Engineer: A tryptophan stands out on a helix at this site in the protocatechuate 4,5-dioxygenase beta chain from Burkholderiaceae. The binder is a nanobody, and numbering runs sequentially along each chain shown.

The target sequence is: MRPPVELHRLISAAMRSSDLAAQLRSNPDEVYVTWQVPEWQRELLSGDLWSAMEQIGVHPNLRFKFLALRGQLQLKSVSVAPFLDSLKARH

The starting nanobody is: QVQLVESGGGLVQAGGSLRLSCAASGATSSLLVITWFRQAPGKEREFVAAVYSKSGRTTYLPSVKGRFTISRDNAKNTVYLQMSSLKPEDTAVYYCGGLPRSPVNPRIYELYWGQGTQVTVSS

Predicted structure:
């Protein structure tokens, strides 16, 4: 199975560019087209994002980052200890 | 309502081993995947390993594959991370995260996290 190179590049770029991340949150379909993400992946990405990433084969290292980039990840602290500050800072 | 408690961290020499535990309680039957992340001071959070609840499928960060093993004890609602051949670069706070099978809001995934457990590998 070919890895999703186009989508992986987009995710990595968006982690380093607040402008691209904002575009990805507000108009994801246009960003996917611009980055040449294949149509079958774009169709999946319009639905449930976690299921889409699994079917597309997104690298595990990027899955939670992609949820966060899309504004679809909410952190729930379940202890008295401080939670991951770097994750919160990127949103 | 899921609670996750990490334990098993500590100080260990390079080449050594540790086993981390993640005890889950509450609505644990709704979890799709349980995962380990780590964060070293001044570095980005990085994925380490995950195990899927139904299939038992596991995935790993490439740099730890072959050295770390994630496993699950369903009877105890506990997930383990067995770490072997530890290196100084494995030094970090290790967090256990749990992702529910279905989000309450279809546009929002709620990731539950514990407090973390410190792993320090001395050279």
């Amino acid at each position: 199975m070919r890895p999703p190179v186009e989508l992986h590049r987009l995710i990595s770029a968006a982690m380093r560019s607040s402008d691209l991340a904002a575009q990805l949150r507000s108009n994801p379909d246009e960003v996917y087209v611009t980055w040449q993400v294949p149509e079958w992946q774009r169709e999946l990405l319009s639905g449930d994002l976690w299921s889409a990433m699994e079917q597309i084969g997104v690298h595990p290292n990027l899955r939670f980052k992609f949820l966060a980039l899309r504004g679809q990840l909410q952190l729930k602290s379940v202890s008295v200890a401080p939670f991951l500050d770097s994750l919160k800072a990127r949103h | 309502q899921v609670q996750l408690v990490e334990s098993g961290g500590g100080l260990v020499q390079a080449g050594g081993s540790l086993r981390l535990s993640c005890a889950a309680s509450g609505a644990t039957s709704s979890l799709l995947v349980i995962t380990w992340f780590r964060q070293a001071p001044g570095k980005e959070r990085e994925f380490v390993a995950a195990v899927y609840s139904k299939s038992g499928r596991t995935t790993y960060l490439p740099s730890v594959k072959g050295r770390f093993t994630i496993s699950r004890d369903n009877a105890k609602n506990t997930v383990y991370l067995q770490m072997s051949s530890l290196k100084p670069e494995d030094t970090a706070v290790y967090y256990c995260g749990g992702l529910p099978r279905s989000p309450v809001n279809p546009r929002i995934y709620e990731l539950y996290w514990g407090q973390g457990t410190q792993v320090t590998v001395s050279s």

Analyst: That is the target's Trp50, which joins Phe64 and Leu67 in a hydrophobic patch. Beside it, the binder's CDR3 pairs backbone to backbone with a target strand around Gln74. All structures here are computed, and each binding change is a model's estimate, not a measurement.

Engineer: Each edit goes into the baseline, the best design so far. Does leucine 99 to tyrosine, in CDR3, raise binding?

Analyst: It doesn't; predicted binding falls sharply. Leu99 nestles against the target's Trp50 and Phe64, whereas the tyrosine design has no reliable placement. The larger ring may not fit.

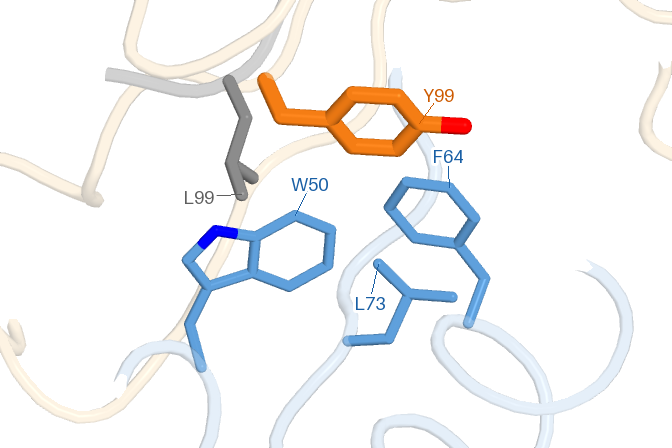
Leucine 99 to tyrosine near the target's Trp50, Phe64 and Leu73, with the old side chain gray, the new one orange and target residues blue. These views use one predicted model apiece and draw its polar contacts as dashes; the text goes by what most predictions agree on, which may be fewer bonds.

Engineer: With arginine 101 to asparagine in CDR3, is the complex more or less stable?

Analyst: About equally stable, as modelled. Neither side chain holds a steady target contact, although the binder's Tyr52 gains a hydrogen bond to the target's Glu54.

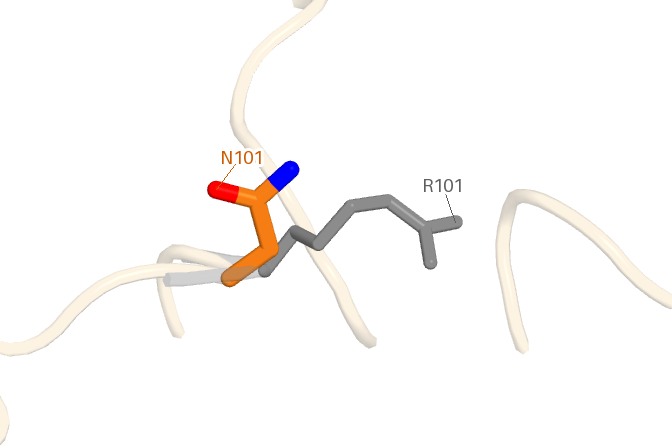
Arginine 101 to asparagine, with no target residue close enough to draw.

Engineer: Should tyrosine 109 to leucine, also in CDR3, be avoided?

Analyst: Not necessarily; it's predicted to be neutral. Leucine gives up hydrogen bonds to the target's Asp48 and Trp50 backbone, but keeps the strand pairing and the packing on Trp50 and Leu67. That suggests the hydroxyl is dispensable.

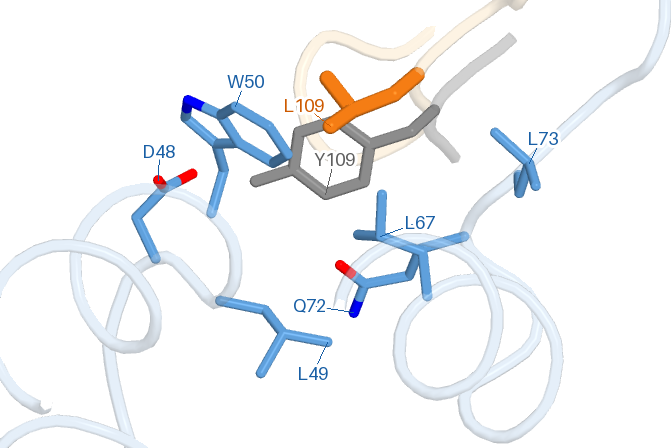
Tyrosine 109 to leucine near the target's Asp48, Trp50 and Leu67.

Engineer: After isoleucine 108 to valine, next door, does binding go down?

Analyst: Yes, predicted binding goes down. Isoleucine touches the target's Gln72 and Gln74, while the shorter valine reaches only Gln74. The binder's Arg107 also loses its backbone hydrogen bond to Gln72, so this end of the loop probably loosens.

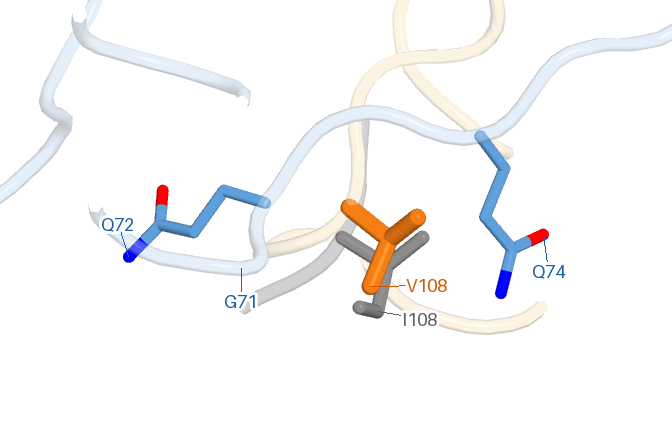
Isoleucine 108 to valine beside the target's Gly71, Gln72 and Gln74.

Engineer: Say whether glutamate 110 to tyrosine, in CDR3, raises binding.

Analyst: It doesn't; the model has it lower. Glutamate lies against the target's Lys76. Tyrosine adds contact with Gln74 but removes a negative charge near that lysine, which may be the cost. The binder's Arg107 also trades its hydrogen bond with the target's Gln72 for one with Gly47.

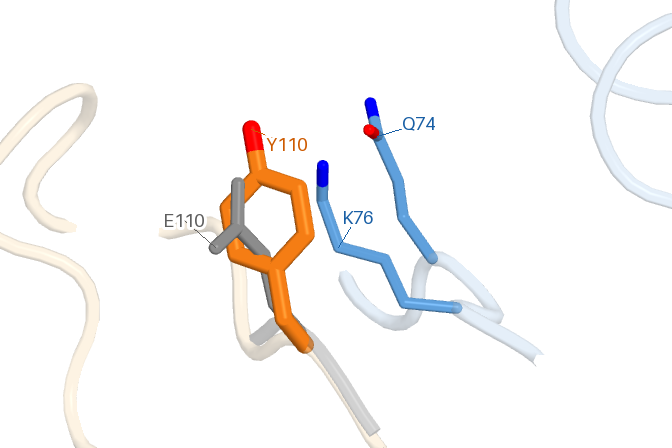
Glutamate 110 to tyrosine beside the target's Gln74 and Lys76.

Engineer: Would leucine 99 to glutamine make the complex more or less stable?

Analyst: Far less stable, by prediction. Leucine's fit against the target's Trp50 and Phe64 gives way to no dependable arrangement. With the tyrosine result, this suggests the spot needs something both compact and nonpolar.

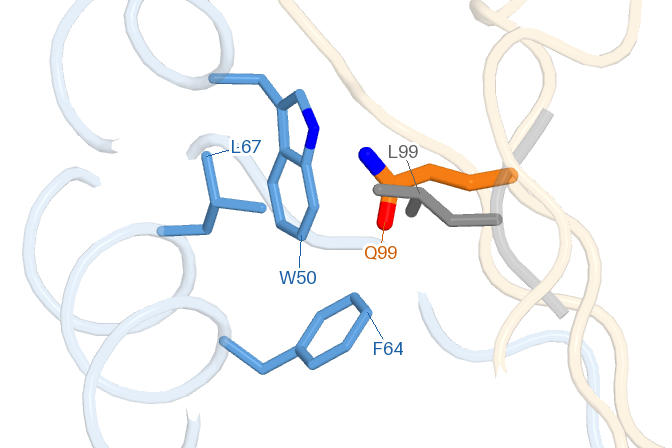
Leucine 99 to glutamine near the target's Trp50, Phe64 and Leu67.

Engineer: Is tyrosine 112 to histidine, late in CDR3, one to avoid?

Analyst: Not necessarily; computed binding is about the same. Either ring rests against the target's Lys76, so histidine seems an adequate substitute.

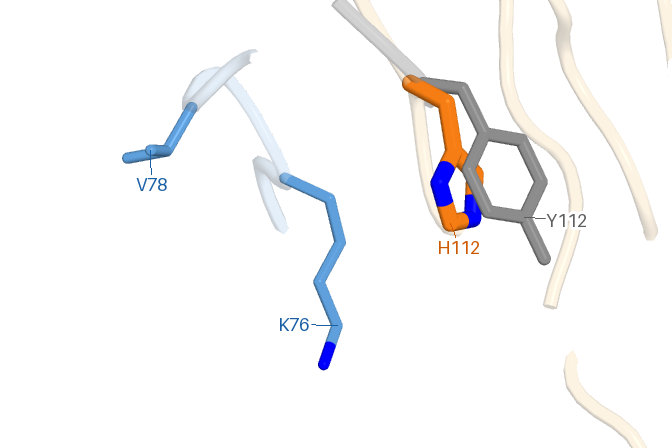
Tyrosine 112 to histidine beside the target's Lys76 and Val78.

Engineer: Does binding drop after tyrosine 52 to glutamate, in CDR2?

Analyst: No, it's predicted to go up instead. Tyrosine lies against the target's Trp50 and Glu54 and hydrogen bonds to Arg63. Glutamate forms a salt bridge with Arg63, which apparently outweighs sitting near the like-charged Glu54. The binder's Val33, Phe47 and Ala50 also gain packing on the target's Phe64, His59 and Pro60, respectively. This becomes the baseline.

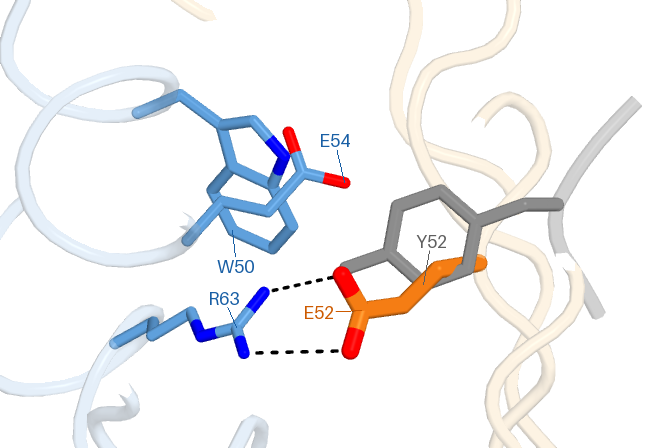
Tyrosine 52 to glutamate among the target's Trp50, Glu54 and Arg63.

Engineer: Does tyrosine 112 to glutamate raise binding?

Analyst: It doesn't; expected binding drops steeply. Glutamate keeps the contact with the target's Lys76 and adds a salt bridge, but the binder shifts position and its Val33, Phe47 and Ala50 lose their new packing. One charge pair seems unable to compensate.

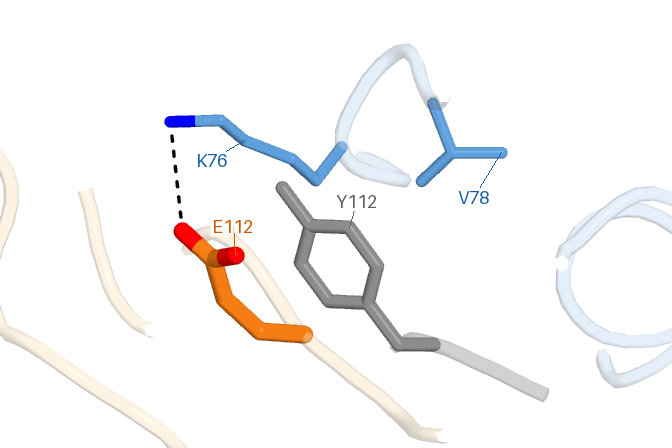
Tyrosine 112 to glutamate beside the target's Lys76 and Val78.

Engineer: And with tyrosine 112 to arginine, is the complex more or less stable?

Analyst: Less stable, the model says. Arginine still touches the target's Lys76 but brings a like charge close, and the binder's Glu110 loses contact with that lysine. Since both charges do worse and histidine holds level, a largely uncharged ring seems preferred.

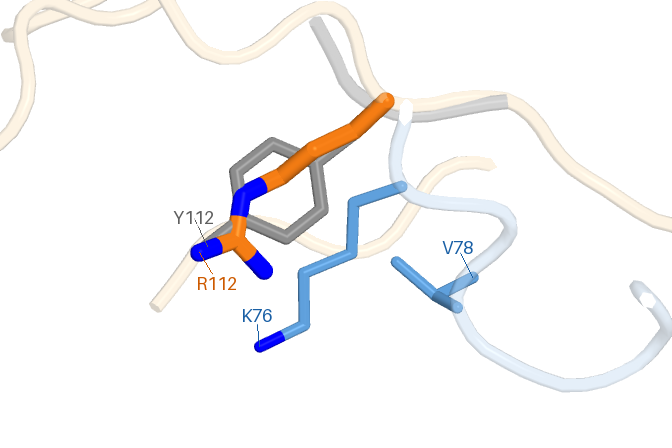
Tyrosine 112 to arginine near the target's Lys76 and Val78, with the old binder laid onto the new pose.

Engineer: Should glutamate 52 to tryptophan be avoided?

Analyst: Yes, predicted binding drops heavily. Tryptophan leans on the target's Trp50 and Arg63, but the salt bridge is gone, as is binder packing around the target's His59 and Pro60. Charge appears to serve better than bulk here.

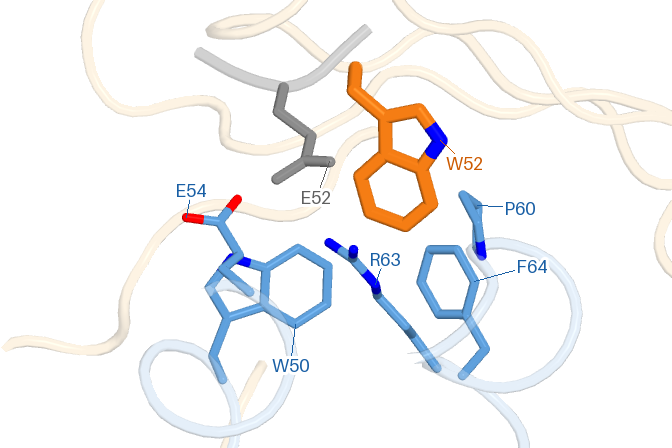
Glutamate 52 to tryptophan near the target's Trp50, Glu54, Pro60 and Arg63.

Engineer: After tyrosine 109 to glutamine, does binding go down?

Analyst: Yes, a long way in the prediction. Tyrosine covers the target's Trp50 and Leu67, while the glutamine design finds no convincing position. Given that leucine is tolerated, the likely loss is hydrophobic packing.

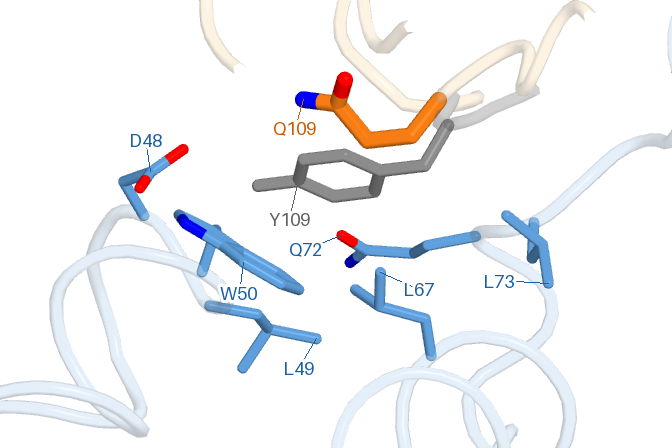
Tyrosine 109 to glutamine near the target's Asp48, Trp50 and Leu67.

Engineer: Say whether arginine 101 to lysine raises binding.

Analyst: It doesn't; modelled binding is flat. In this baseline Arg101 forms a salt bridge with the target's Asp48, and lysine, also positive, preserves it.

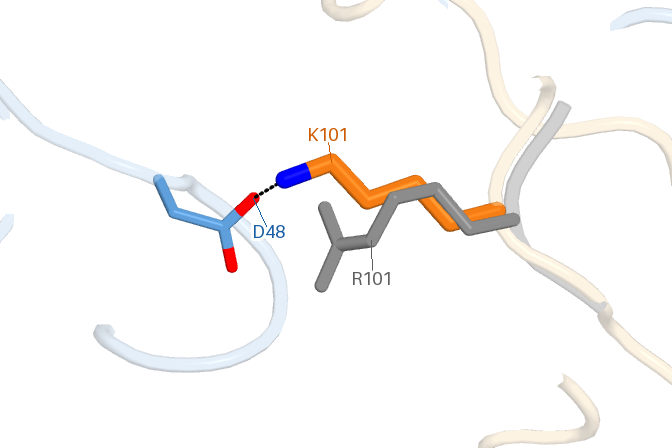
Arginine 101 to lysine beside the target's Asp48.

Engineer: If tyrosine 109 to proline goes in, is the complex more or less stable?

Analyst: It's predicted to be much less stable, with no trustworthy placement. Tyr109 pairs its backbone with the target's Gln72 and Gln74. Proline lacks an amide hydrogen and restricts the backbone, so it probably disrupts the pairing as well as the packing.

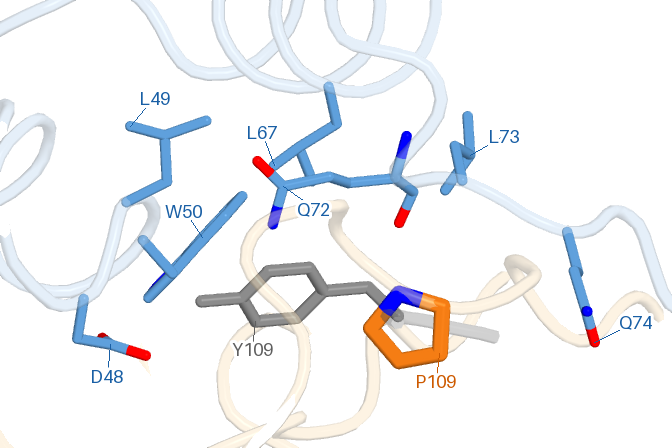
Tyrosine 109 to proline near the target's Trp50, Gln72 and Gln74, with the variant laid onto the earlier design's pose.

Engineer: Should proline 100 to threonine, in CDR3, be avoided?

Analyst: No, it boosts predicted binding. Neither residue steadily touches the target, so the effect is presumably indirect, perhaps a loop freer to settle. The binder's Leu99 now reaches the target's Leu67, while its Glu52 and Tyr109 gain hydrogen bonds to the target's Trp50 and Leu49 backbone, respectively. The binder's Leu32, Val33 and Phe47 lose some packing. This is the new baseline.

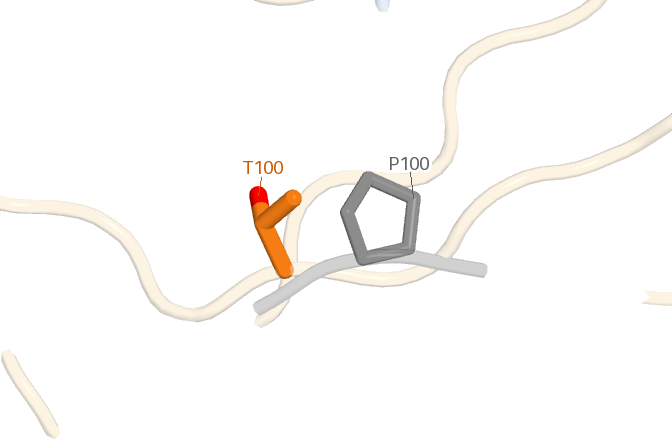
Proline 100 to threonine, with no target residue close enough to draw.

Engineer: Does binding fall after glutamate 110 to methionine?

Analyst: Yes, computed binding falls. Like tyrosine, methionine touches the target's Gln74 as well as Lys76, yet does worse. Both results suggest that negative charge near the lysine is worth more than extra packing, though no salt bridge appears.

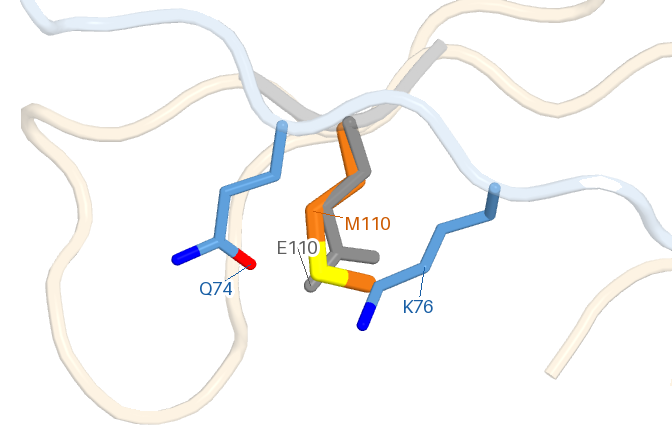
Glutamate 110 to methionine beside the target's Gln74 and Lys76.

Engineer: Does arginine 57 to glutamine, in CDR2, raise binding?

Analyst: It doesn't; the prediction stays level. Arginine's salt bridge with the target's Glu54 gives way to a glancing contact, so that pair seems to contribute little.

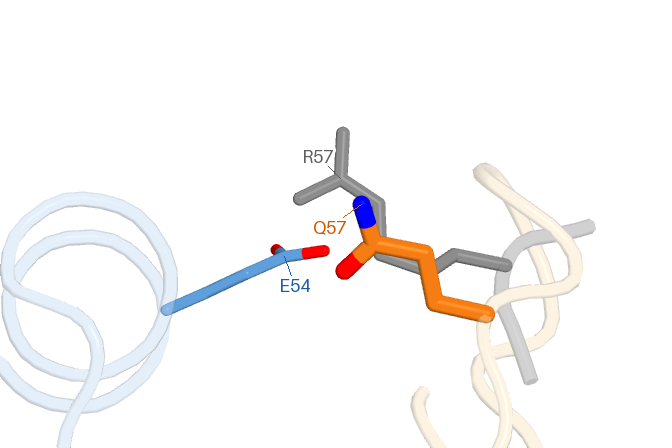
Arginine 57 to glutamine beside the target's Glu54.

Engineer: With tyrosine 109 to lysine, is the complex more or less stable?

Analyst: Less stable, as modelled. Lysine keeps the strand pairing and contact with the target's Leu67, and makes a salt bridge with Asp48, but no longer covers Trp50. The binder's Glu52 also loses its hydrogen bond to that tryptophan. Again, hydrophobic cover seems to matter most.

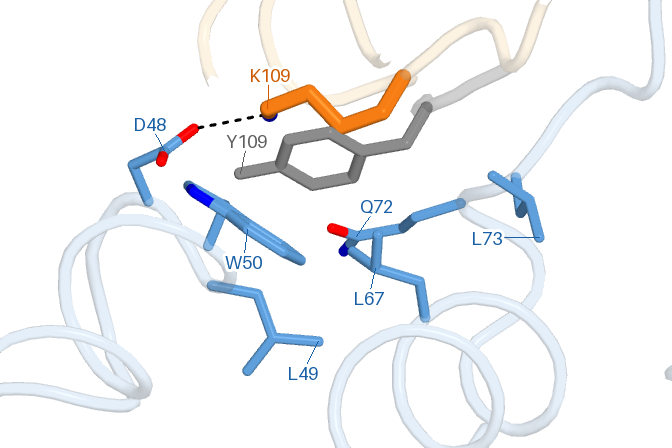
Tyrosine 109 to lysine near the target's Asp48, Trp50 and Leu67.

Engineer: On this baseline, should arginine 101 to lysine be avoided?

Analyst: Not necessarily; it's again predicted to be neutral. Either side chain forms the salt bridge with the target's Asp48, and the baseline keeps arginine.

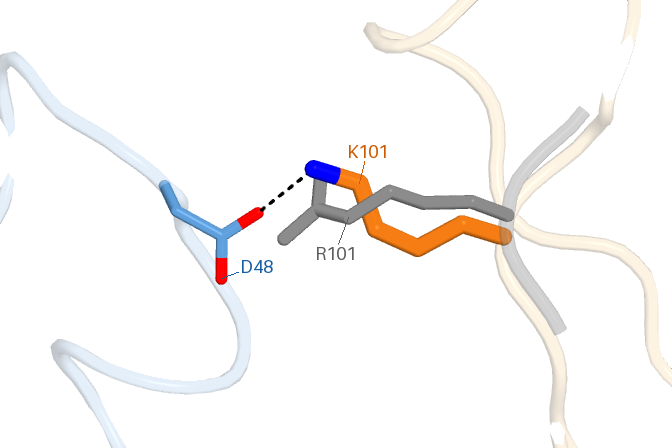
Arginine 101 to lysine next to the target's Asp48.

Engineer: Which design is best overall?

Analyst: The one carrying tyrosine 52 to glutamate and proline 100 to threonine. It's predicted to bind far better than the start, with moderate confidence in the interface.

Its sequence is: QVQLVESGGGLVQAGGSLRLSCAASGATSSLLVITWFRQAPGKEREFVAAVESKSGRTTYLPSVKGRFTISRDNAKNTVYLQMSSLKPEDTAVYYCGGLTRSPVNPRIYELYWGQGTQVTVSS

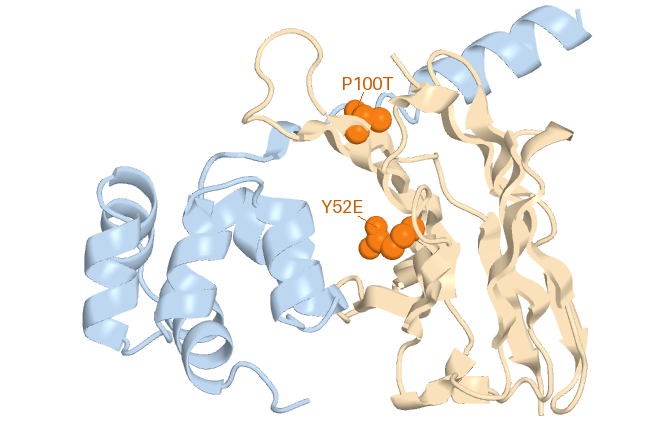
The whole final complex, with the target pale blue, the binder pale orange and side chains that differ from the start as orange spheres.

Engineer: What does this target want from a binder?

Analyst: The predictions favor hydrophobic cover for the target's Trp50, Phe64 and Leu67, from leucine at binder position 99 and tyrosine or leucine at 109. Along the paired strand, they favor binder isoleucine at 108, glutamate at 110 and a ring at 112. The target's Arg63 is best met by glutamate at binder position 52, and threonine beats proline at 100. Binder positions 57 and 101 tolerate the edits tried.

On the binder, the predictions argue against tyrosine or glutamine at 99; glutamine, lysine or proline at 109; a shorter side chain at 108; bulky aromatics at 52; removing the charge at 110; and adding one at 112.